Designing a minibinder against a Psychrilyobacter SelT/SelW/SelH family protein

The binder covers the exposed edge of a target β-strand and the helix beside it, on a SelT/SelW/SelH family protein from an unclassified Psychrilyobacter. One strand of the 94-residue binder pairs with that edge, and its helix lies against the target's helix. All structures and effects on binding here are computed, not measured.

Target sequence: MKPVLSIEFCISCGYEKRALTLMETFVRLYKNDVSSFNLIPSSGGAFEIKFEDLLIFSKRSEDRFPITEELLRTLDEKIRDKK

Starting binder: GISYYYELTEDDNYKPELHLRLYPRIKPNGKPIKNVEITFEFRISDDQYLSIKFPHEFDYNEKKSDEDLLKIAKKKARKKLKKIIKIIKKILKQ

This is the structural model for those sequences.
Amino acid sequence: MKPVLSIEFCISCGYEKRALTLMETFVRLYKNDVSSFNLIPSSGGAFEIKFEDLLIFSKRSEDRFPITEELLRTLDEKIRDKK
Amino acid sequence: GISYYYELTEDDNYKPELHLRLYPRIKPNGKPIKNVEITFEFRISDDQYLSIKFPHEFDYNEKKSDEDLLKIAKKKARKKLKKIIKIIKKILKQ
């Protein structure tokens, strides 16, 4: 069964552009590997990325936005482990 | 919970399906609410989707019918997510 990939983002903070740009990259690279790409508008400064139930990046924890290249390396590993 | 199945938005090749769920919930502070979860689901392929979720809360004692509450929540979600939905459609057309 193909995995789920989600981005929770603070819409009141104006993070929707960052979330959509990242989601565009996810769809382009992983459209054959992921069953659902979920965008979750939220609050409180959130920018949280989950692969299945695993939180792979948390702005709340790191106090920064993710570095896309690092995130993609992590996702490549997780997707290969699922195969 | 109540699920409505299907509403096509208007007029292009990447029309989302709408899924509406209404269910009672008690918040951590003890306040009872009726929670409406609205999902705009865009099909990428046979078994692949992109979705955007939007929650909306009503007081548990709200007197409007469940169907009216769903209609109100849907209208608010469409208004709030209008620009985002347009960008999602652009992403999927590529």
């Amino acid at each position: 069964m193909k995995p789920v990939l989600s981005i929770e983002f603070c819409i009141s903070c104006g993070y929707e552009k960052r979330a959509l740009t990242l989601m565009e990259t996810f769809v382009r690279l992983y459209k054959n590997d992921v069953s659902s790409f979920n965008l979750i508008p939220s609050s409180g400064g959130a920018f949280e990325i989950k692969f299945e139930d695993l939180l792979i990046f948390s702005k709340r924890s790191e106090d920064r936005f993710p570095i896309t290249e690092e995130l993609l390396r992590t996702l490549d590993e997780k997707i290969r482990d699922k195969k | 919970g109540i699920s409505y199945y299907y509403e096509l938005t208007e007029d292009d090749n990447y029309k989302p399906e709408l899924h509406l769920r209404l269910y009672p919930r008690i918040k951590p502070n003890g306040k009872p609410i009726k929670n409406v979860e609205i999902t705009f689901e865009f099909r990428i392929s046979d078994d692949q989707y992109l979705s955007i979720k939007f929650p909306h809360e009503f007081d548990y004692n709200e007197k409007k019918s469940d169907e009216d509450l769903l209609k109100i929540a849907k209208k608010k979600a469409r208004k709030k997510l209008k620009k985002i939905i347009k960008i999602i459609k652009k992403i999927l057309k590529q």

Every mutation is in the binder, and each design is compared with the parent sequence, the best one so far.

1. What happens with Asp47Asn, Tyr49Glu and Lys53Asp? Asp47 grazes target Ser35, while Tyr49 and Lys53 pair through their backbones with target Ser35, Phe37 and Leu39. The design comes out far behind in the prediction. The pairing survives and Asp53 hydrogen-bonds to target Asn38, but the binder's helix loses contacts with target Ile11, Glu16 and Leu39. The added negative charge may suit this strand poorly.

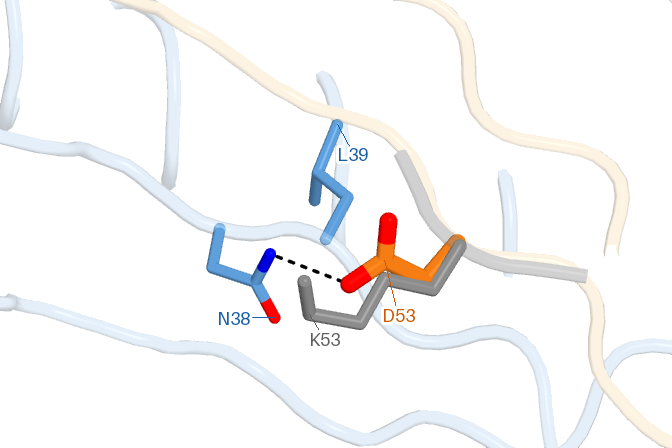
Lys53Asp beside target Asn38 and Leu39, with the old side chain gray, the new one orange and the target's residues blue. Here and below, any dashes link polar atoms that lie close in one sampled model; the text counts only contacts that most of the models share.

2. How do Asp47Glu, Leu81Phe and Ile88Leu fare? Asp47 brushes target Ser35, Leu81 brushes target Ile11 and Pro41, and Ile88 rests on target Leu39. The prediction puts this design far behind. Glu47 forms a salt bridge with target Lys2, but Phe81 makes no lasting contact and Leu88 only skims target Leu20. A peripheral charge pair probably cannot make up for poorer helix packing.

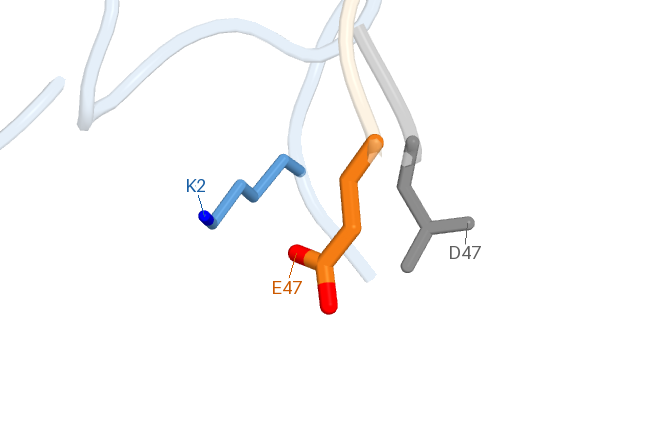
Asp47Glu with target Lys2.

3. What about Pro16Ile, Ile26Asp and Gln48Gly? Only Gln48 touches the target, lying against its Lys31 and hydrogen-bonding to the backbone of its Lys31 and Val34. This design falls far behind, and the model cannot place it reliably. Glycine removes a contacting side chain and tends to loosen strands, while aspartate at 26 could disturb the binder's fold; either might be responsible.

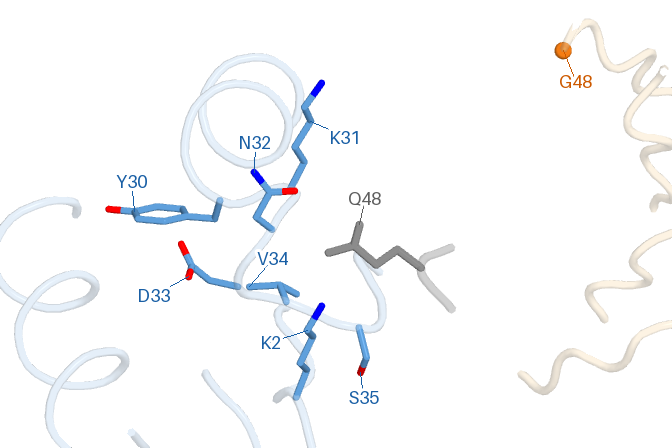
Gln48Gly, overlaid on the parent's pose, near target Tyr30, Lys31, Val34 and Ser35.

4. Do Leu81Gln and Ile91Leu help the binder's helix? Leu81 lies just within reach of target Ile11 and Pro41, and Ile91 leans on target Glu24. The pair comes out behind in the prediction. Leu91 spreads over target Leu20, Met23 and Glu24, but Gln81 has no stable contact and binder Ile84 leaves target Glu16 and Leu20. Gains at one end of the helix seem to be offset farther back.

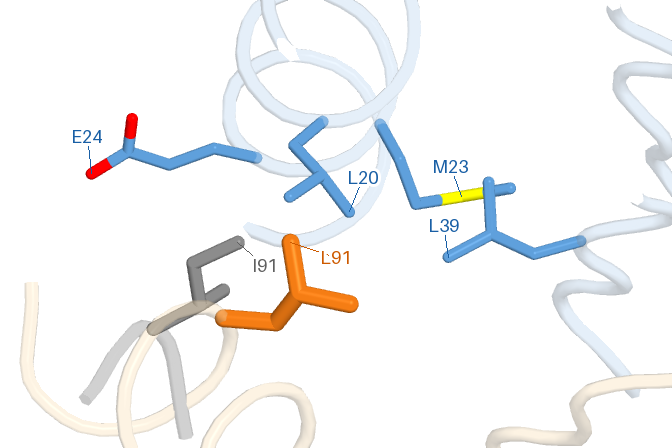
Ile91Leu among target Leu20, Met23, Glu24 and Leu39.

5. Where do Ile44Asp, Ser51Asn and Lys53Leu lead? Ile44 sits against target Phe37. Ser51 pairs with the target strand and hydrogen-bonds to its Asn38, and Lys53 pairs with its Leu39. In the prediction, the design lands far behind. Asn51 and Leu53 both nestle against target Asn38, but Asp44 lets go of target Phe37. Putting a charge in place of that hydrophobic contact is a plausible cost.

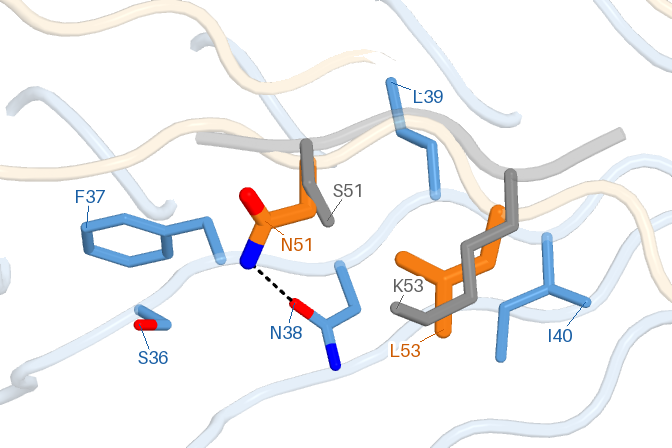
Ser51Asn and Lys53Leu along target Phe37, Asn38, Leu39 and Ile40.

6. What follows from Lys53Gln and Gln94Asn? Lys53 bonds to the backbone of target Leu39, and the terminal Gln94 hydrogen-bonds to target Glu24. The result is far behind the parent sequence. Gln53 keeps the pairing, but Asn94, one carbon shorter, loses its bond, and the binder's helix slips off target Ile11 and Glu16. Both the shorter reach and the lost positive charge could matter.

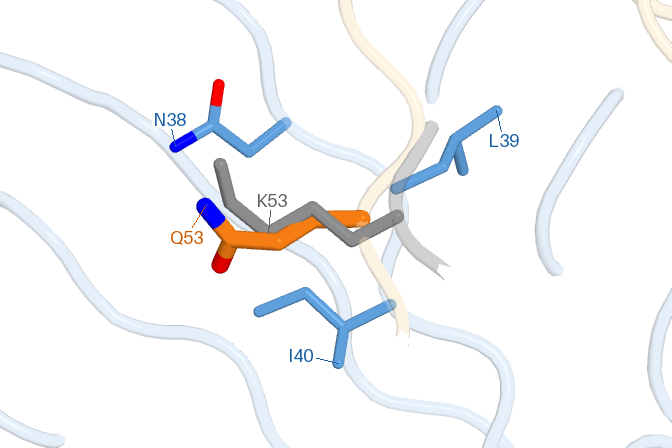
Lys53Gln opposite target Asn38, Leu39 and Ile40.

7. What do Gln48Leu and Ser51Asn do? Gln48 meets target Lys31 and Val34, while Ser51 bonds to target Phe37, Asn38 and Leu39. This design comes out ahead in the prediction and becomes the parent sequence. Leu48 trades hydrogen bonds for packing against target Lys31, Val34, Ser35 and Phe37. Asn51 keeps serine's bonds and fits closely against target Asn38, which binder Lys53 now also touches. Leucine probably suits the nonpolar patch around target Phe37, though neither mutation is tested alone.

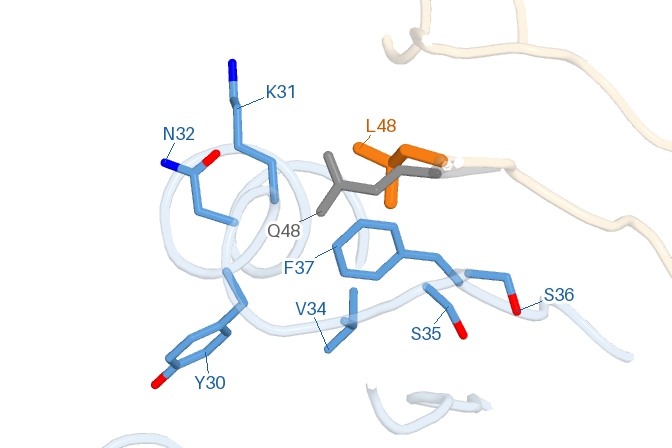
Gln48Leu near target Lys31, Val34, Ser35 and Phe37.

8. How does this parent respond to Leu8His and Lys53Phe? Leu8 is off the interface, and Lys53 touches target Asn38 while pairing with target Leu39. The prediction places the design far behind. Phe53 keeps those contacts, but binder Asn51 stops packing against target Asn38 and binder Pro55 leaves target Ile40. The ring may unsettle its neighbors, or His8 may affect the fold.

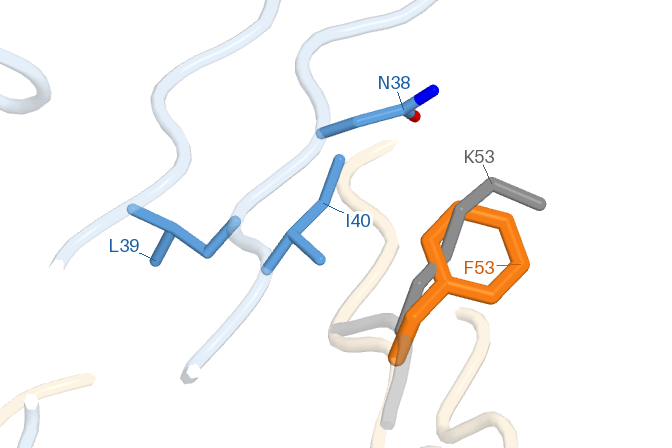
Lys53Phe beside target Asn38, Leu39 and Ile40.

9. What if Lys53Phe comes with Ile84Trp? Lys53 lies by target Asn38 and Leu39, and Ile84 covers target Glu16 and Leu20. Together they come out behind. Phe53 reaches target Ile40, but Trp84 holds only target Glu16, and binder Leu50 loses target Met23 and Leu39. Tryptophan may be too bulky for a snug fit between the helices.

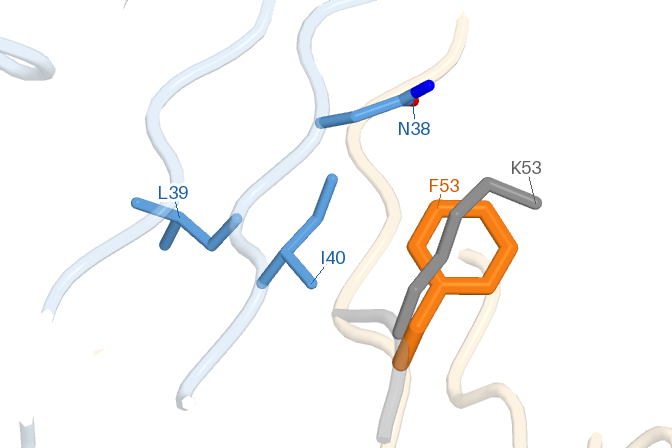
Lys53Phe facing target Asn38, Leu39 and Ile40.

10. And Arg43Pro together with Lys53Phe and Ile84Trp? Arg43 has no regular target partner, Lys53 meets the target strand, and Ile84 meets target Glu16 and Leu20. This design also ends up behind the parent sequence. Trp84 now touches only target Leu20, and binder Leu50, Asn51 and Pro55 lose some packing. Proline can disrupt a strand, but the other two mutations fall behind without it.

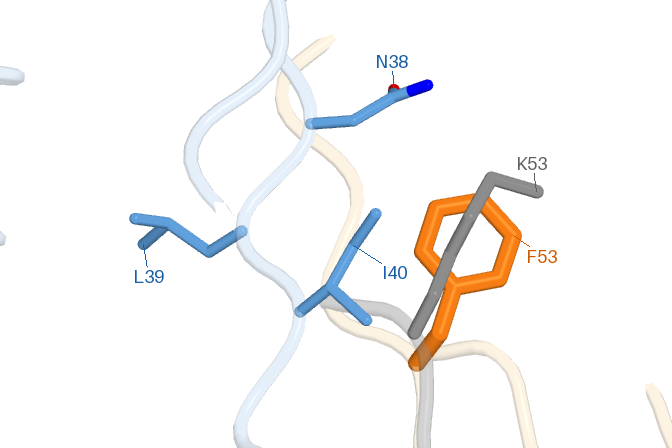
Lys53Phe across from target Asn38, Leu39 and Ile40.

11. What comes of Thr9Ser, His56Tyr and Lys80Phe? Thr9 and His56 make no sustained contact, and Lys80 only grazes target Ile11. The prediction puts this design ahead, so it is the new parent sequence. Phe80 settles against target Phe9, Ile11, Glu16 and Pro41, and binder Lys83 forms a salt bridge with target Glu16. An aromatic ring suits this largely hydrophobic patch and is the likeliest cause, although Ser9 and Tyr56 could contribute without touching the target.

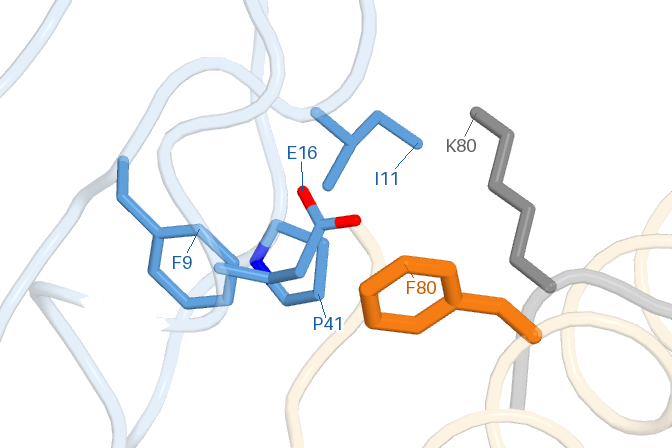
Lys80Phe among target Phe9, Ile11, Glu16 and Pro41.

12. How do Lys53Phe and Ile85Ser fare on this parent? Lys53 still meets target Asn38 and Leu39, while Ile85 does not engage the target. The design comes out behind in the prediction. Phe53 adds a contact with target Ile40 and none is lost, so the contacts do not explain the drop. Serine might weaken the binder's own helix.

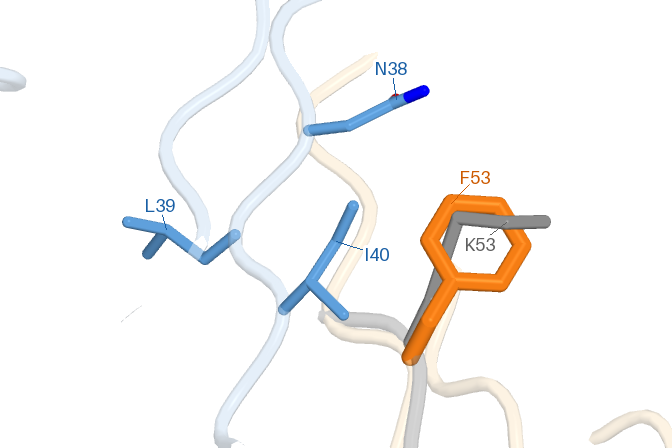
Lys53Phe next to target Asn38, Leu39 and Ile40.

13. What about Lys53Phe with Ala73Val? Lys53 rests on target Asn38, and Ala73 is a helix residue away from the interface. This pair finishes far behind. Phe53 touches target Ile40 while binder Pro55 loses it, a small exchange for so large a drop. Valine, a poorer helix former than alanine, may strain the fold.

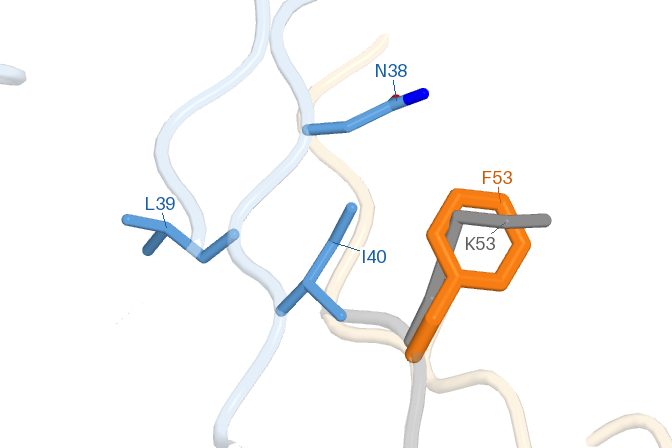
Lys53Phe with target Asn38, Leu39 and Ile40.

14. How do Lys53Phe and Ile84Trp behave with Phe80 present? Lys53 touches target Asn38, and Ile84 sits on target Leu20. The prediction leaves the design behind. Trp84 spans target Glu16, Lys17 and Leu20, and Phe53 reaches target Ile40. However, binder Ile44, Pro55 and Phe80 lose target Phe37, Ile40 and Pro41, respectively. The large rings appear to gain contact at other residues' expense.

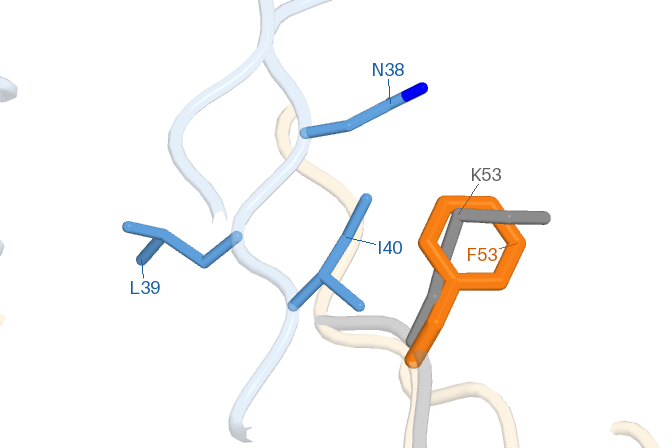
Lys53Phe alongside target Asn38, Leu39 and Ile40.

15. What happens when Ile84Trp joins Glu17Arg and Pro24Thr? Binder Glu17 and Pro24 are outside the interface, while Ile84 contacts target Leu20. The design comes out far behind. Trp84 lies against target Glu16 and Leu20, but binder Phe80 again loses target Pro41, and binder Gln94 loses its bond to target Glu24. Crowding by tryptophan is possible, as is an effect of the other mutations on the fold.

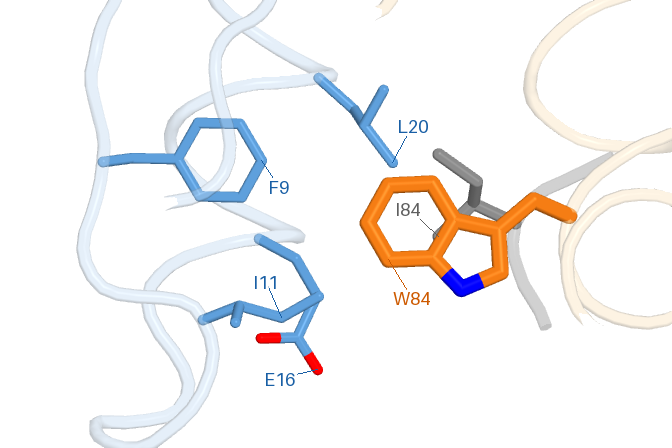
Ile84Trp near target Phe9, Ile11, Glu16 and Leu20.

16. Where do Lys53Glu and Ile91Pro leave the binder? Lys53 meets target Asn38 and Leu39, and Ile91 now fits against target Met23, Glu24 and Val27. They leave it far behind in the prediction. Glu53 hydrogen-bonds to target Asn38, but Pro91 loses contact, and binder Lys90 and Gln94 lose their bonds to target Glu24. Proline lacks the backbone hydrogen a helix needs, so it probably frays this end.

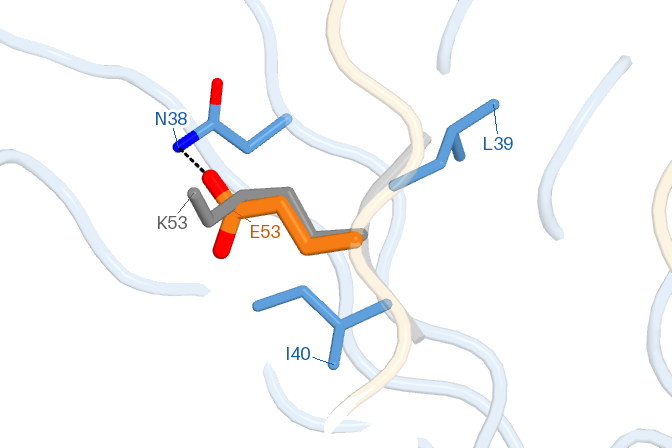
Lys53Glu by target Asn38, Leu39 and Ile40.

17. What do Ile87Leu and Ile91Met change? Ile87 rests on target Leu20, and Ile91 on target Met23, Glu24 and Val27. This design comes out behind. Leu87 adds target Lys17, but Met91 misses target Val27, and binder Lys90 and Gln94 again lose their bonds to target Glu24. Side-chain shape seems to matter here as well as hydrophobicity.

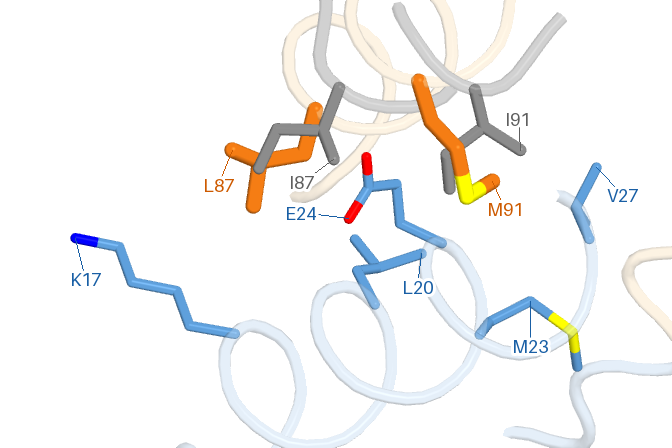
Ile87Leu and Ile91Met against target Lys17, Leu20, Met23, Glu24 and Val27.

The best binder is design 11, which carries Thr9Ser, Gln48Leu, Ser51Asn, His56Tyr and Lys80Phe. It comes out far ahead of the starting binder in the prediction, with a confidently modelled interface.

Final binder: GISYYYELSEDDNYKPELHLRLYPRIKPNGKPIKNVEITFEFRISDDLYLNIKFPYEFDYNEKKSDEDLLKIAKKKARKFLKKIIKIIKKILKQ

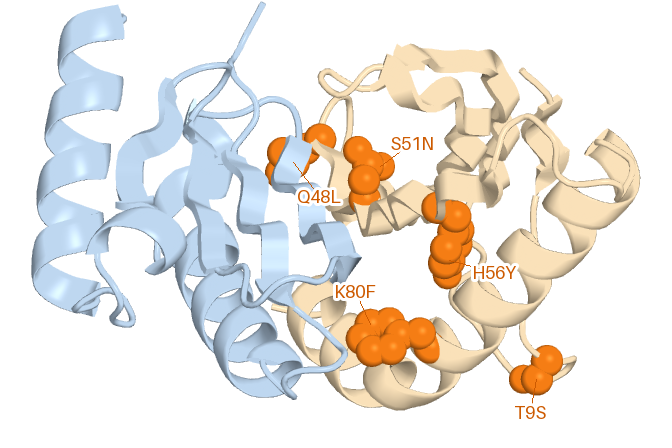
The final complex, with the target pale blue, the binder pale orange and the side chains that differ from the start as orange spheres.

For this target, the predictions favor a strand that pairs through binder positions 49, 51 and 53 with the backbone of target Ser35, Phe37 and Leu39. They favor hydrophobic side chains at 44, 48 and 50 around target Phe37, isoleucine at 52 against target Leu39 and Pro41, and asparagine at 51 beside target Asn38. On the binder's helix, they favor phenylalanine at 80 for the patch at target Phe9, Ile11 and Pro41, and isoleucines at 84, 87 and 91 along target Leu20, Met23 and Val27. Binder Lys83 and Lys90 complement target Glu16 and Glu24, and Gln94 reaches the end of the target's helix.

The predictions argue against acidic residues in the pairing strand, tryptophan at 84 and proline in the helix. They also favor keeping binder Lys53, since every design that replaces it falls behind. All mutations come in groups, so these preferences for single positions remain inferences.